The target is the head decoration protein from Parasutterella.

Target sequence: MAMQEKYTTGVDNLFAANQMMPVVTDVITVPAGESAMKRGTLVASTGKAVTAAADVYGVLAEDVDATKASVATVVYLTGEFNEKAMAVGTPTTGTLSVSDCKTSARKIGIFIKSNQE

Starting nanobody binder, numbered sequentially along the chain: EVQLVESGGGLVQPGGSLRLSCAASGFNFQYAFMSWVRQAPGKGLEWIGRILTPRTTKYNPSLESLVTISRDNSKNTLYLQMNSLRAEDTATYYCARDTGRSDPGNYKMDYWGQGTTVTVSS

Predicted starting complex, target first:
């Protein structure tokens, strides 16, 4: 059975408009059973969306659906990113926002930028 | 403005090889997934493959033995090498900026080149 290939146009705003940093990537595995994640999700080295700011490993470079099987995928390890295009996981207690991750992320070369105003 | 310009198409004999180029401008090329897509006359679009880095290149399984995708980030250029070409490989070949977004099994492209035509004929 031939795999159906389909594509549409879309708007990507993950990188900050003035991004000039070299980009470093890694391949990680998202474990089977994780909820679908969109490009721009902050992920831990476990491949899961982060639920604590200290766990940030990288920024998901592509949409991933590992709900039925594990998926190898690409993350950005460094770069300047638009906060509004990013996401985090849902912690079991308390709350977490992308903004809460800014300090931890900058320590590993992930710069989360708000609007330019 | 984003611009993608394909080149290198033309007439080639069956069994021949051809290398297509796509010159990119107006965006940070090294950060973007890039895809090649083709359209045979009277047919729909057929995805060929995508690349972010050499280690993250993916291909349409039905074309994997015929094609190699590469890129040169210092020249902002995407390449498609095609070998052992057959008449059914006659198509317009497009490079596209791949958003990294998808529905299950379907990649999304946000900018397309004008295409370059490859004709495989005796």
């Amino acid at each position: 059975m031939a795999m159906q290939e389909k594509y549409t146009t879309g708007v990507d705003n993950l990188f900050a408009a003035n991004q000039m940093m070299p980009v470093v990537t890694d391949v990680i595995t998202v474990p089977a059973g994780e909820s679908a994640m969109k490009r721009g999700t902050l992920v831990a080295s476990t491949g899961k969306a982060v639920t604590a700011a200290a766990d940030v490993y990288g920024v998901l470079a592509e949409d991933v659906d590992a709900t039925k099987a594990s998926v190898a995928t690409v993350v950005y390890l460094t770069g300047e990113f638009n906060e509004k295009a990013m996401a985090v996981g849902t912690p079991t207690t308390g709350t977490l926002s992308v903004s809460d991750c800014k300090t931890s992320a900058r320590k590993i070369g992930i710069f989360i930028k708000s609007n330019q105003e | 403005e984003v611009q993608l310009v394909e080149s290198g198409g033309g007439l080639v004999q069956p069994g021949g090889s051809l290398r297509l180029s796509c010159a990119a401008s107006g965006f940070n090329f090294q950060y973007a997934f890039m895809s090649w897509v083709r359209q045979a006359p009277g047919k729909g679009l057929e995805w060929i493959g995508r690349i972010l880095t050499p280690r993250t290149t993916k291909y349409n399984p039905s074309l994997e033995s015929l094609v190699t995708i590469s890129r040169d980030n210092s020249k902002n250029t995407l390449y498609l090498q095609m070998n052992s070409l057959r008449a059914e490989d006659t198509a317009t070949y497009y490079c596209a900026r791949d958003t990294g977004r998808s529905d299950p099994g379907n990649y999304k492209m946000d900018y397309w080149g004008q295409g370059t035509t490859v004709t495989v004929s005796s």

All structures and outcomes here are computational predictions of the binding interface, not measurements.

Should I prioritize isoleucine in place of the binder's Tyr31 when choosing which designs to make?

Prediction: Yes, modelled binding rises. In CDR1, tyrosine rests against target Phe15, Gln19 and Val23, with hydrogen bonds to Gln19, Met21 and Tyr76. Isoleucine gives up those bonds but stays against Phe15 and Val23 as the binder shifts, suggesting that nonpolar fit matters more here. This design becomes the reference, the best so far, on which further changes are made.

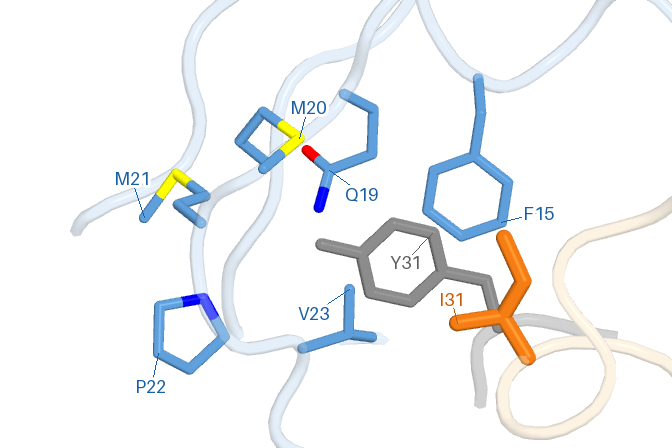
Isoleucine (orange) in place of binder Tyr31 (gray), with target residues including Phe15, Gln19 and Val23 (blue). Here and below, any dashes link polar atoms that lie close in one sampled model; the discussion ignores those that don't recur across predictions.

What's the binding verdict on lysine in place of binder Arg50, together with valine in place of Leu52?

Prediction: Unfavorable, with weaker binding expected. These CDR2 positions keep their respective contacts, a salt bridge to target Glu62 and packing against target Val74. The binder moves, and its Arg101 even gains bonds to target Arg39 and Asp63. The contacts do not explain the decline, and the reference stays.

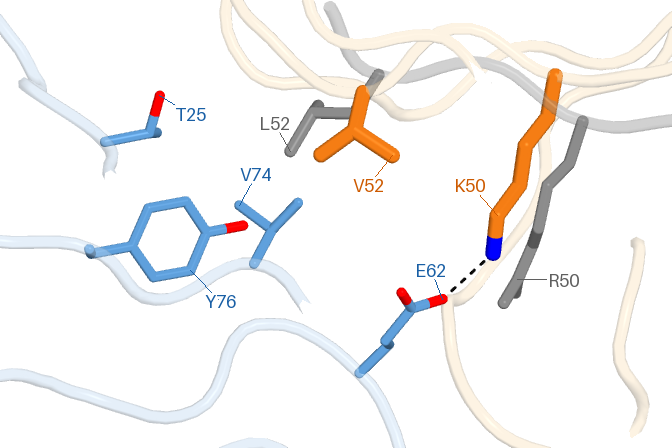
Lysine and valine in place of binder Arg50 and Leu52, with target Thr25, Glu62, Val74 and Tyr76.

Does glutamate in place of binder Arg55 enhance binding?

Prediction: No, computed binding is essentially unaltered. This CDR2 arginine forms a salt bridge with target Asp26, whereas glutamate only grazes target Val27. The bridge seems dispensable, since even reversing the charge costs little. The change is not kept.

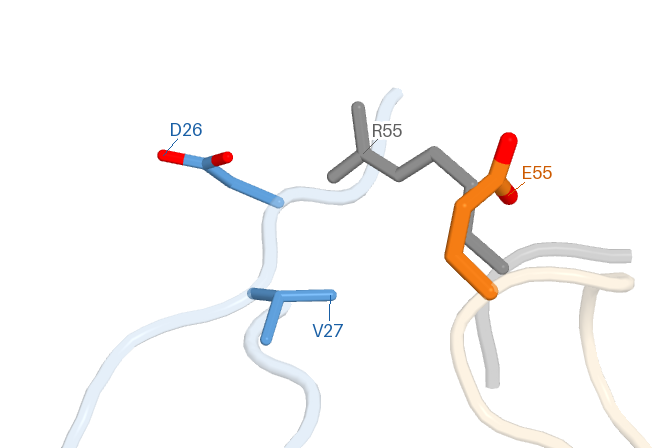
Glutamate in place of binder Arg55, with target Asp26 and Val27.

Is this binder improved by asparagine in place of its Arg50?

Prediction: It appears not; modelled binding worsens sharply. The salt bridge to target Glu62 dwindles to a faint contact, and the binder repositions. Asparagine is short and neutral, so it probably lacks both the reach and the charge to hold that carboxylate. Arg50 stays.

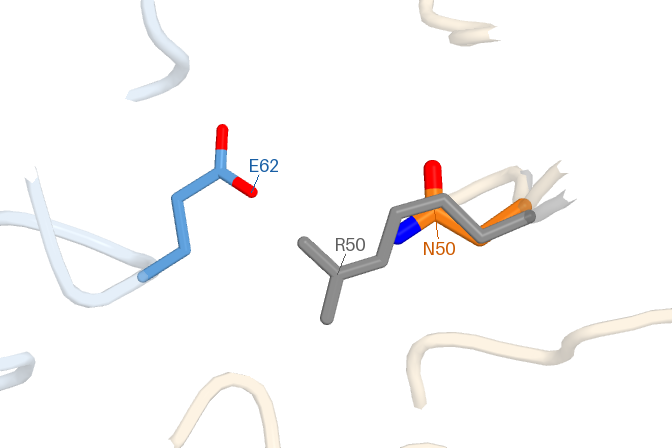
Asparagine in place of binder Arg50, with target Glu62.

How does histidine in place of binder Arg55 rate: helpful, harmful or neutral?

Prediction: Neutral for expected binding. Histidine loses the salt bridge to target Asp26 and finds no lasting partner, while the backbone of binder Thr99 gains a hydrogen bond to target Arg39. Position 55 again seems to contribute little, and the reference is unchanged.

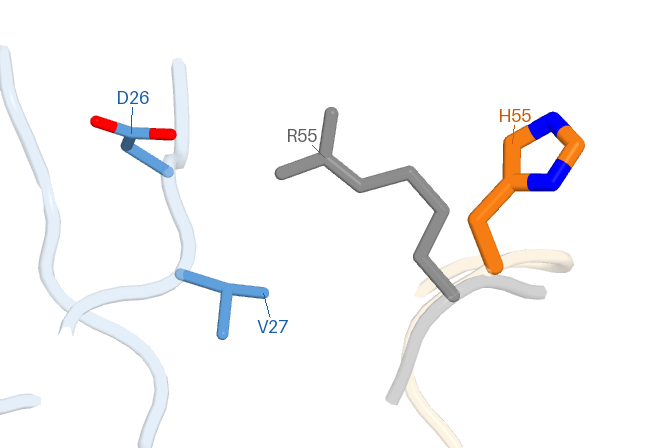
Histidine in place of binder Arg55, with target Asp26 and Val27.

Is the design with glycine in place of binder Lys108 better, worse or the same as the reference?

Prediction: Worse in computed binding, so lysine stays. Neither residue makes lasting contact with the target from this CDR3 position. The binder shifts, however: its Arg101 stops leaning on target Asp63, while its Thr99 gains a backbone hydrogen bond to target Arg39. The effect may be indirect, through a more flexible loop.

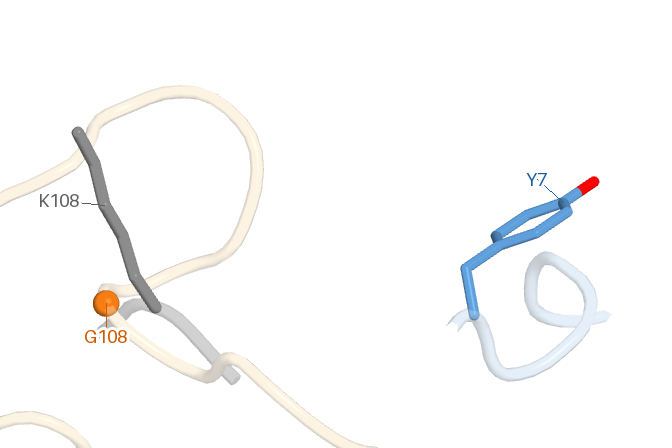
Glycine in place of binder Lys108, with target Tyr7.

Should I prioritize phenylalanine in place of binder Arg101?

Prediction: No, set it aside; predicted binding falls steeply. In the reference, this CDR3 arginine lies against target Asp63. With phenylalanine, the binder cannot be placed reliably, so its new contacts are unknown. An uncharged aromatic ring is plausibly a poor neighbor for that acidic residue.

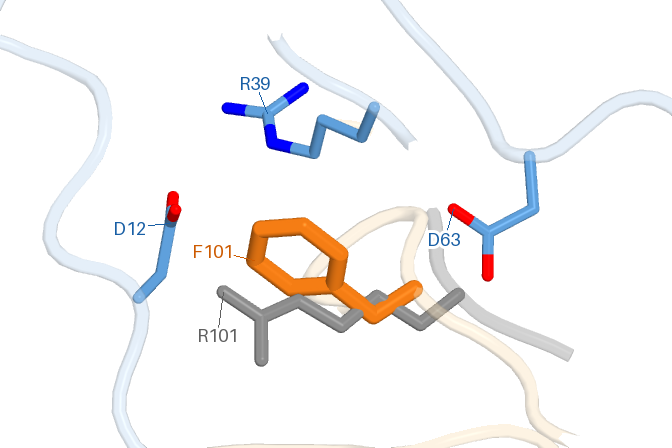
Phenylalanine in place of binder Arg101, with target Asp12, Arg39 and Asp63.

What's the verdict on aspartate in place of binder Gly100?

Prediction: Unfavorable, with much weaker binding expected. Glycine in CDR3 makes a backbone-to-backbone hydrogen bond with target Asp63, and the new design has no dependable bound arrangement. Aspartate probably crowds this close approach and brings negative charge toward target Glu62 and Asp63. Glycine is retained.

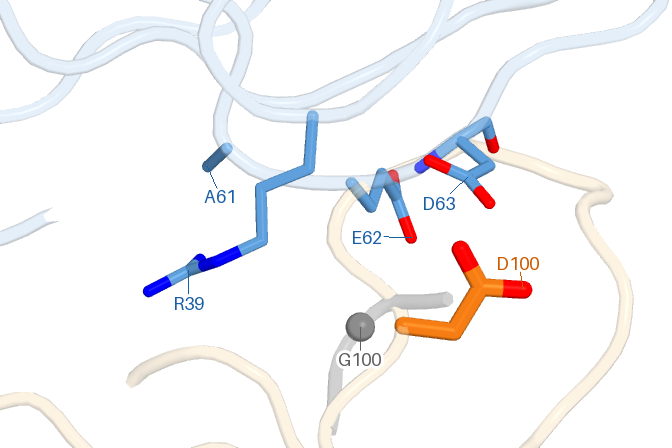
Aspartate in place of binder Gly100, overlaid on the reference pose, with target Arg39, Ala61, Glu62 and Asp63.

Does tyrosine in place of both Ile31 and Lys108 of the binder enhance binding?

Prediction: No, it greatly reduces modelled binding, and neither change is kept. In the reference, Ile31 meets target Phe15 and Val23, while Lys108 has no regular partner. The new design's placement is too uncertain to read contacts from. Restoring Tyr31 undoes an earlier gain, but its share of this loss is unknown.

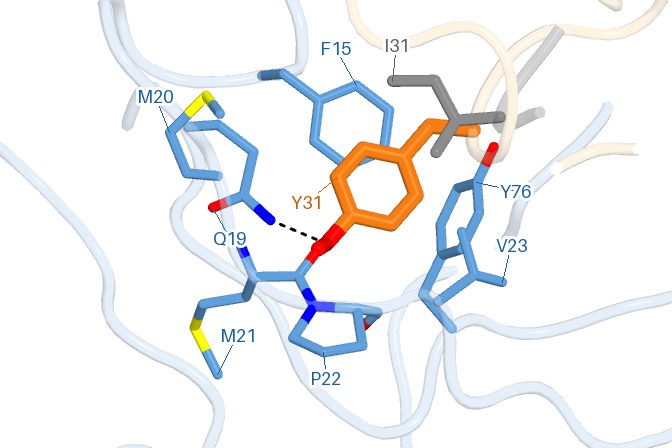
Tyrosine in place of binder Ile31, with target residues including Phe15, Gln19, Val23 and Tyr76.

Is this binder improved by tyrosine in place of its Thr56?

Prediction: It appears so; computed binding strengthens. Threonine in CDR2 contacts only target Val74. Tyrosine spreads across target Glu62, Thr73 and Val74 and hydrogen-bonds to Glu62. A broad ring tipped with a hydroxyl seems well suited to a strand surface beside a carboxylate. This design becomes the reference.

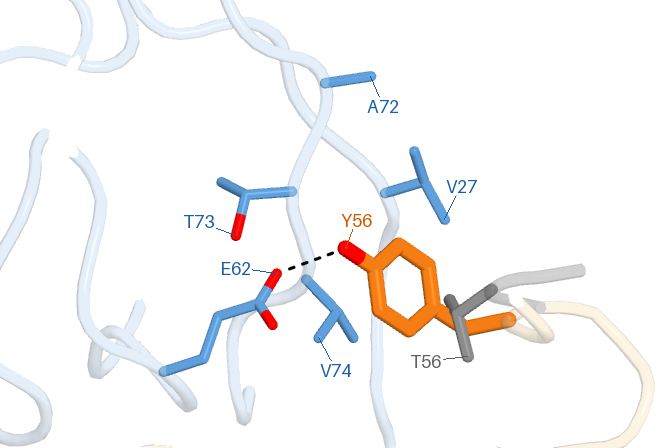
Tyrosine in place of binder Thr56, with target Val27, Glu62, Ala72, Thr73 and Val74.

How does isoleucine in place of binder Thr53, with glycine in place of Met109, rate: helpful, harmful or neutral?

Prediction: Harmful to expected binding. Thr53 in CDR2 sits against target Thr25, whereas isoleucine only brushes Thr25, Val27 and Val74. In CDR3, glycine loses methionine's light contact with target Glu5 through Thr8. Binder Phe33 also leaves target Val74. Looser packing may be responsible, though neither change can be singled out, and both are dropped.

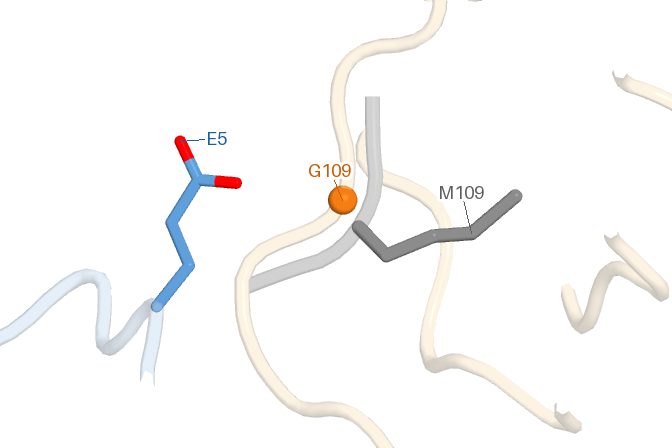
Glycine in place of binder Met109, with target Glu5.

Is the design with leucine in place of binder Phe33 and threonine in place of Asp110 better, worse or the same as the reference?

Prediction: About the same in modelled binding. Phe33 in CDR1 covers target Ala61, Glu62 and Val74, while leucine merely skims Ala61 and Glu62. In CDR3, threonine settles against target Val11 and Asp12, where aspartate made only slight contact nearby. The shifted binder also gains contacts with target Tyr7 and Gly10, but its Tyr56 loses packing against Glu62. Gains and losses may cancel, and the reference stays.

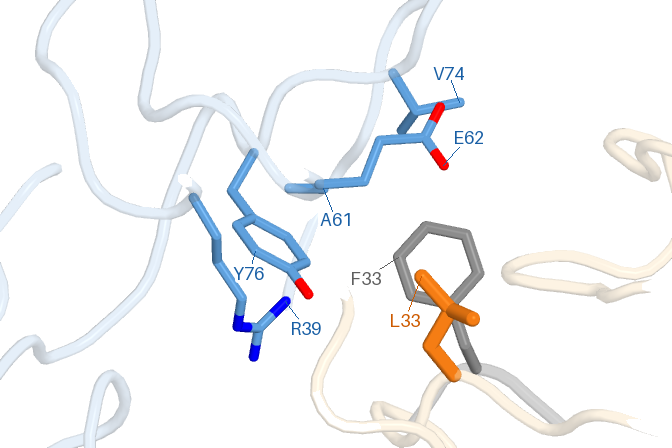
Leucine in place of binder Phe33, with target Arg39, Ala61, Glu62, Val74 and Tyr76.

Should I prioritize asparagine in place of binder Thr53, combined with glycine in place of Ser102?

Prediction: Yes, predicted binding rises. Asparagine hydrogen-bonds to target Thr25, which threonine only rested against, and glycine preserves CDR3's backbone bond from position 102 to target Asp63. Binder Arg101 gains a salt bridge to target Asp12 and a hydrogen bond to the backbone of target Arg39, though it nears that residue's positive charge. Binder Phe33 loses contact with target Val74. The new polar bonds may explain the gain, but neither change is tested alone. Both enter the reference.

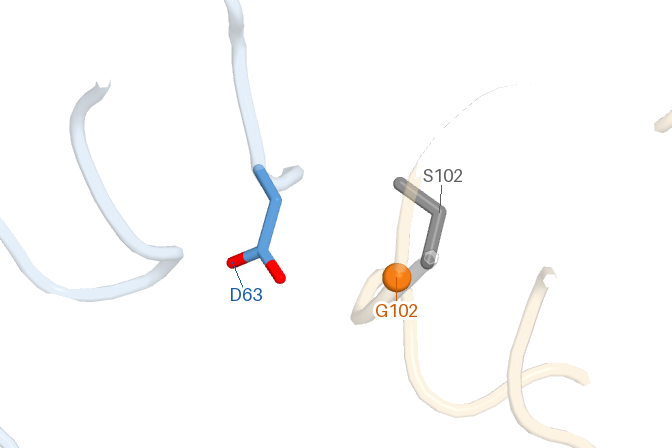
Glycine in place of binder Ser102, with target Asp63.

What's the binding verdict on serine in place of binder Leu52?

Prediction: Unfavorable, with far weaker binding expected. Leucine presses against target Val74, which the small, polar serine hardly reaches. As the binder shifts, its Asn53 and Tyr56 lose their hydrogen bonds to target Thr25 and Glu62, and new contacts with target Ala72 do not compensate. Leucine probably helps seat CDR2, and it stays.

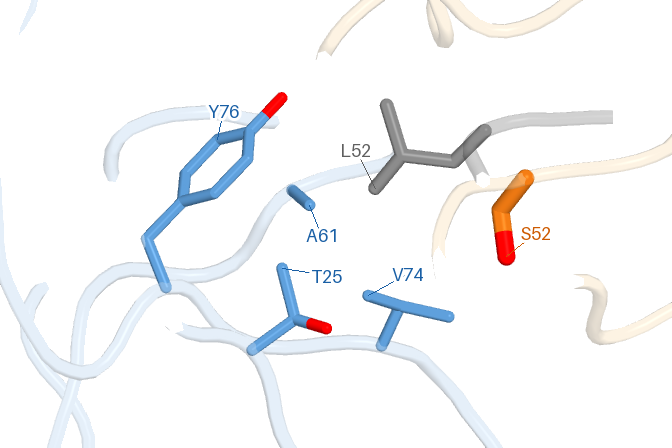
Serine in place of binder Leu52, with target Thr25, Ala61, Val74 and Tyr76.

Does leucine in place of binder Ile31, together with glutamate in place of Lys58, enhance binding?

Prediction: No, computed binding drops severely, and no trustworthy placement emerges. In the reference, Ile31 contacts target Phe15 and Val23, and Lys58 in CDR2 forms a salt bridge with target Glu62. Repulsion between the glutamates is plausible, but leucine's different shape could also matter. Neither change is kept.

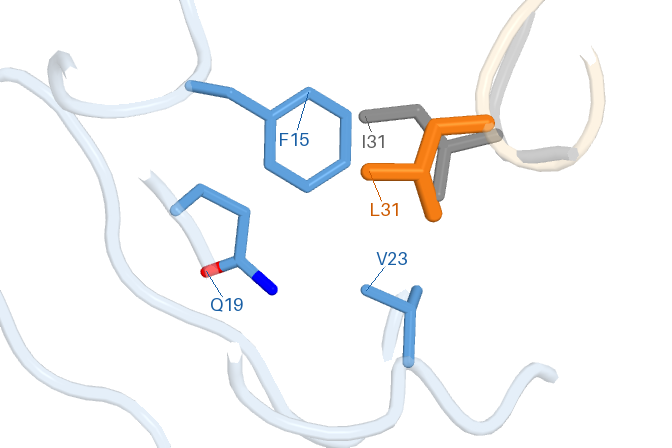
Leucine in place of binder Ile31, overlaid on the reference pose, with target Phe15, Gln19 and Val23.

Is this binder improved by leucine in place of its Asp110?

Prediction: It appears not; modelled binding hardly changes. Aspartate only grazes target Thr9, while leucine makes nonpolar contact with target Val11. Binder Arg101 meanwhile loses its salt bridge to target Asp12, which may offset that gain. The reference stays.

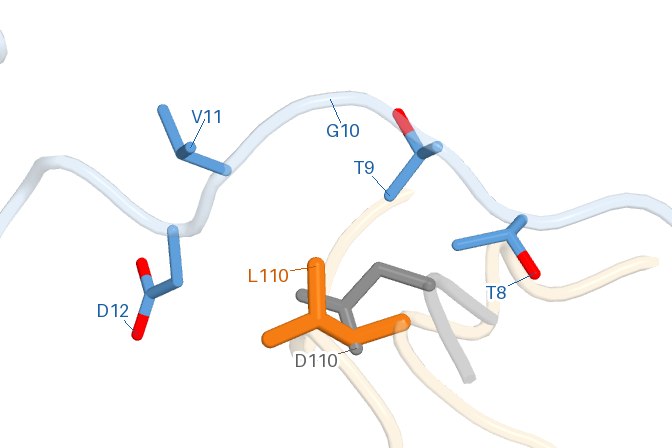
Leucine in place of binder Asp110, with target Thr8 through Asp12.

How does proline in place of binder Asn53, with arginine in place of Lys108, rate: helpful, harmful or neutral?

Prediction: Very harmful to expected binding. Proline loses asparagine's hydrogen bond to target Thr25, and position 108 still has no lasting partner. The binder shifts, parting its Tyr56 from target Glu62 and its Ile31 from target Val23, although its Lys58 gains a bond to the backbone of target Ala72. Proline may distort CDR2, but its effect is not isolated. Both changes are dropped.

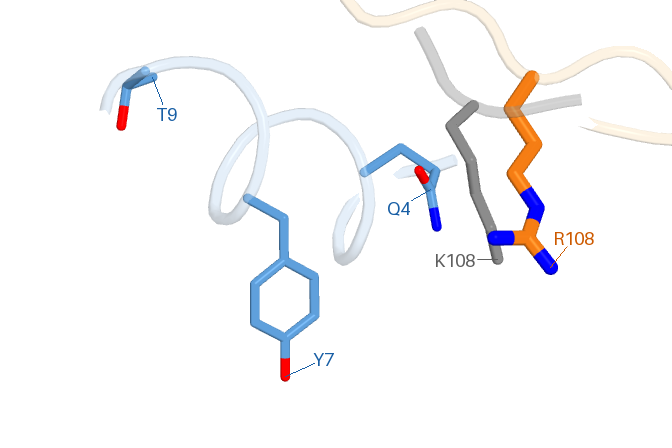
Arginine in place of binder Lys108, with target Gln4, Tyr7 and Thr9.

The best design overall carries isoleucine in place of Tyr31, asparagine in place of Thr53, tyrosine in place of Thr56 and glycine in place of Ser102. It is predicted to bind far better than the starting nanobody, with a confidently modelled interface.

Final sequence: EVQLVESGGGLVQPGGSLRLSCAASGFNFQIAFMSWVRQAPGKGLEWIGRILNPRYTKYNPSLESLVTISRDNSKNTLYLQMNSLRAEDTATYYCARDTGRGDPGNYKMDYWGQGTTVTVSS

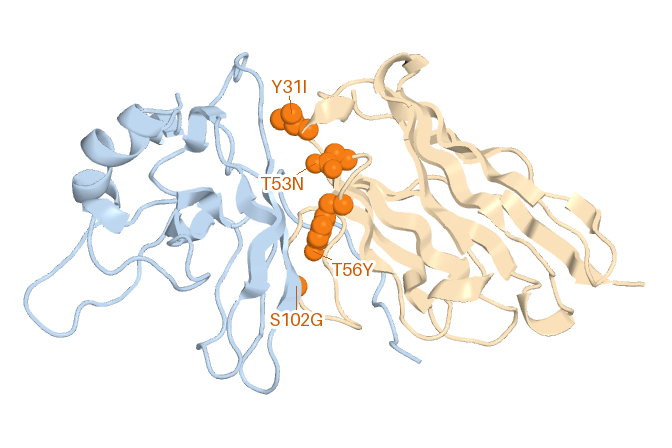
The final complex, with the target in pale blue, the binder in pale orange and side chains that differ from the start as orange spheres.

The predictions favor a binder that surrounds the target's acidic loop at Glu62 and Asp63. Binder Arg50 and Lys58 offer positive charge to Glu62, while Tyr56 adds a ring and a hydrogen bond and Phe33 lies alongside. In CDR3, Gly100 and Gly102 meet target Asp63 through their backbones, and the long, positive Arg101 reaches target Asp12 and the backbone of Arg39. Around this polar center, the predictions favor aliphatic side chains, with binder Ile31 against target Phe15 and Val23 and binder Leu52 against target Val74. A hydrogen-bonding residue at binder position 53 appears to suit target Thr25, though that evidence comes only from paired changes.

The predictions disfavor a short neutral residue at binder position 50, a small polar one at 52, an acid at 100, phenylalanine at 101 and probably an acid at 58. The changes tried at binder positions 55 and 110 offer little. Binder Lys108 is best left alone despite having no steady partner, since every design that replaces it is predicted to bind more weakly.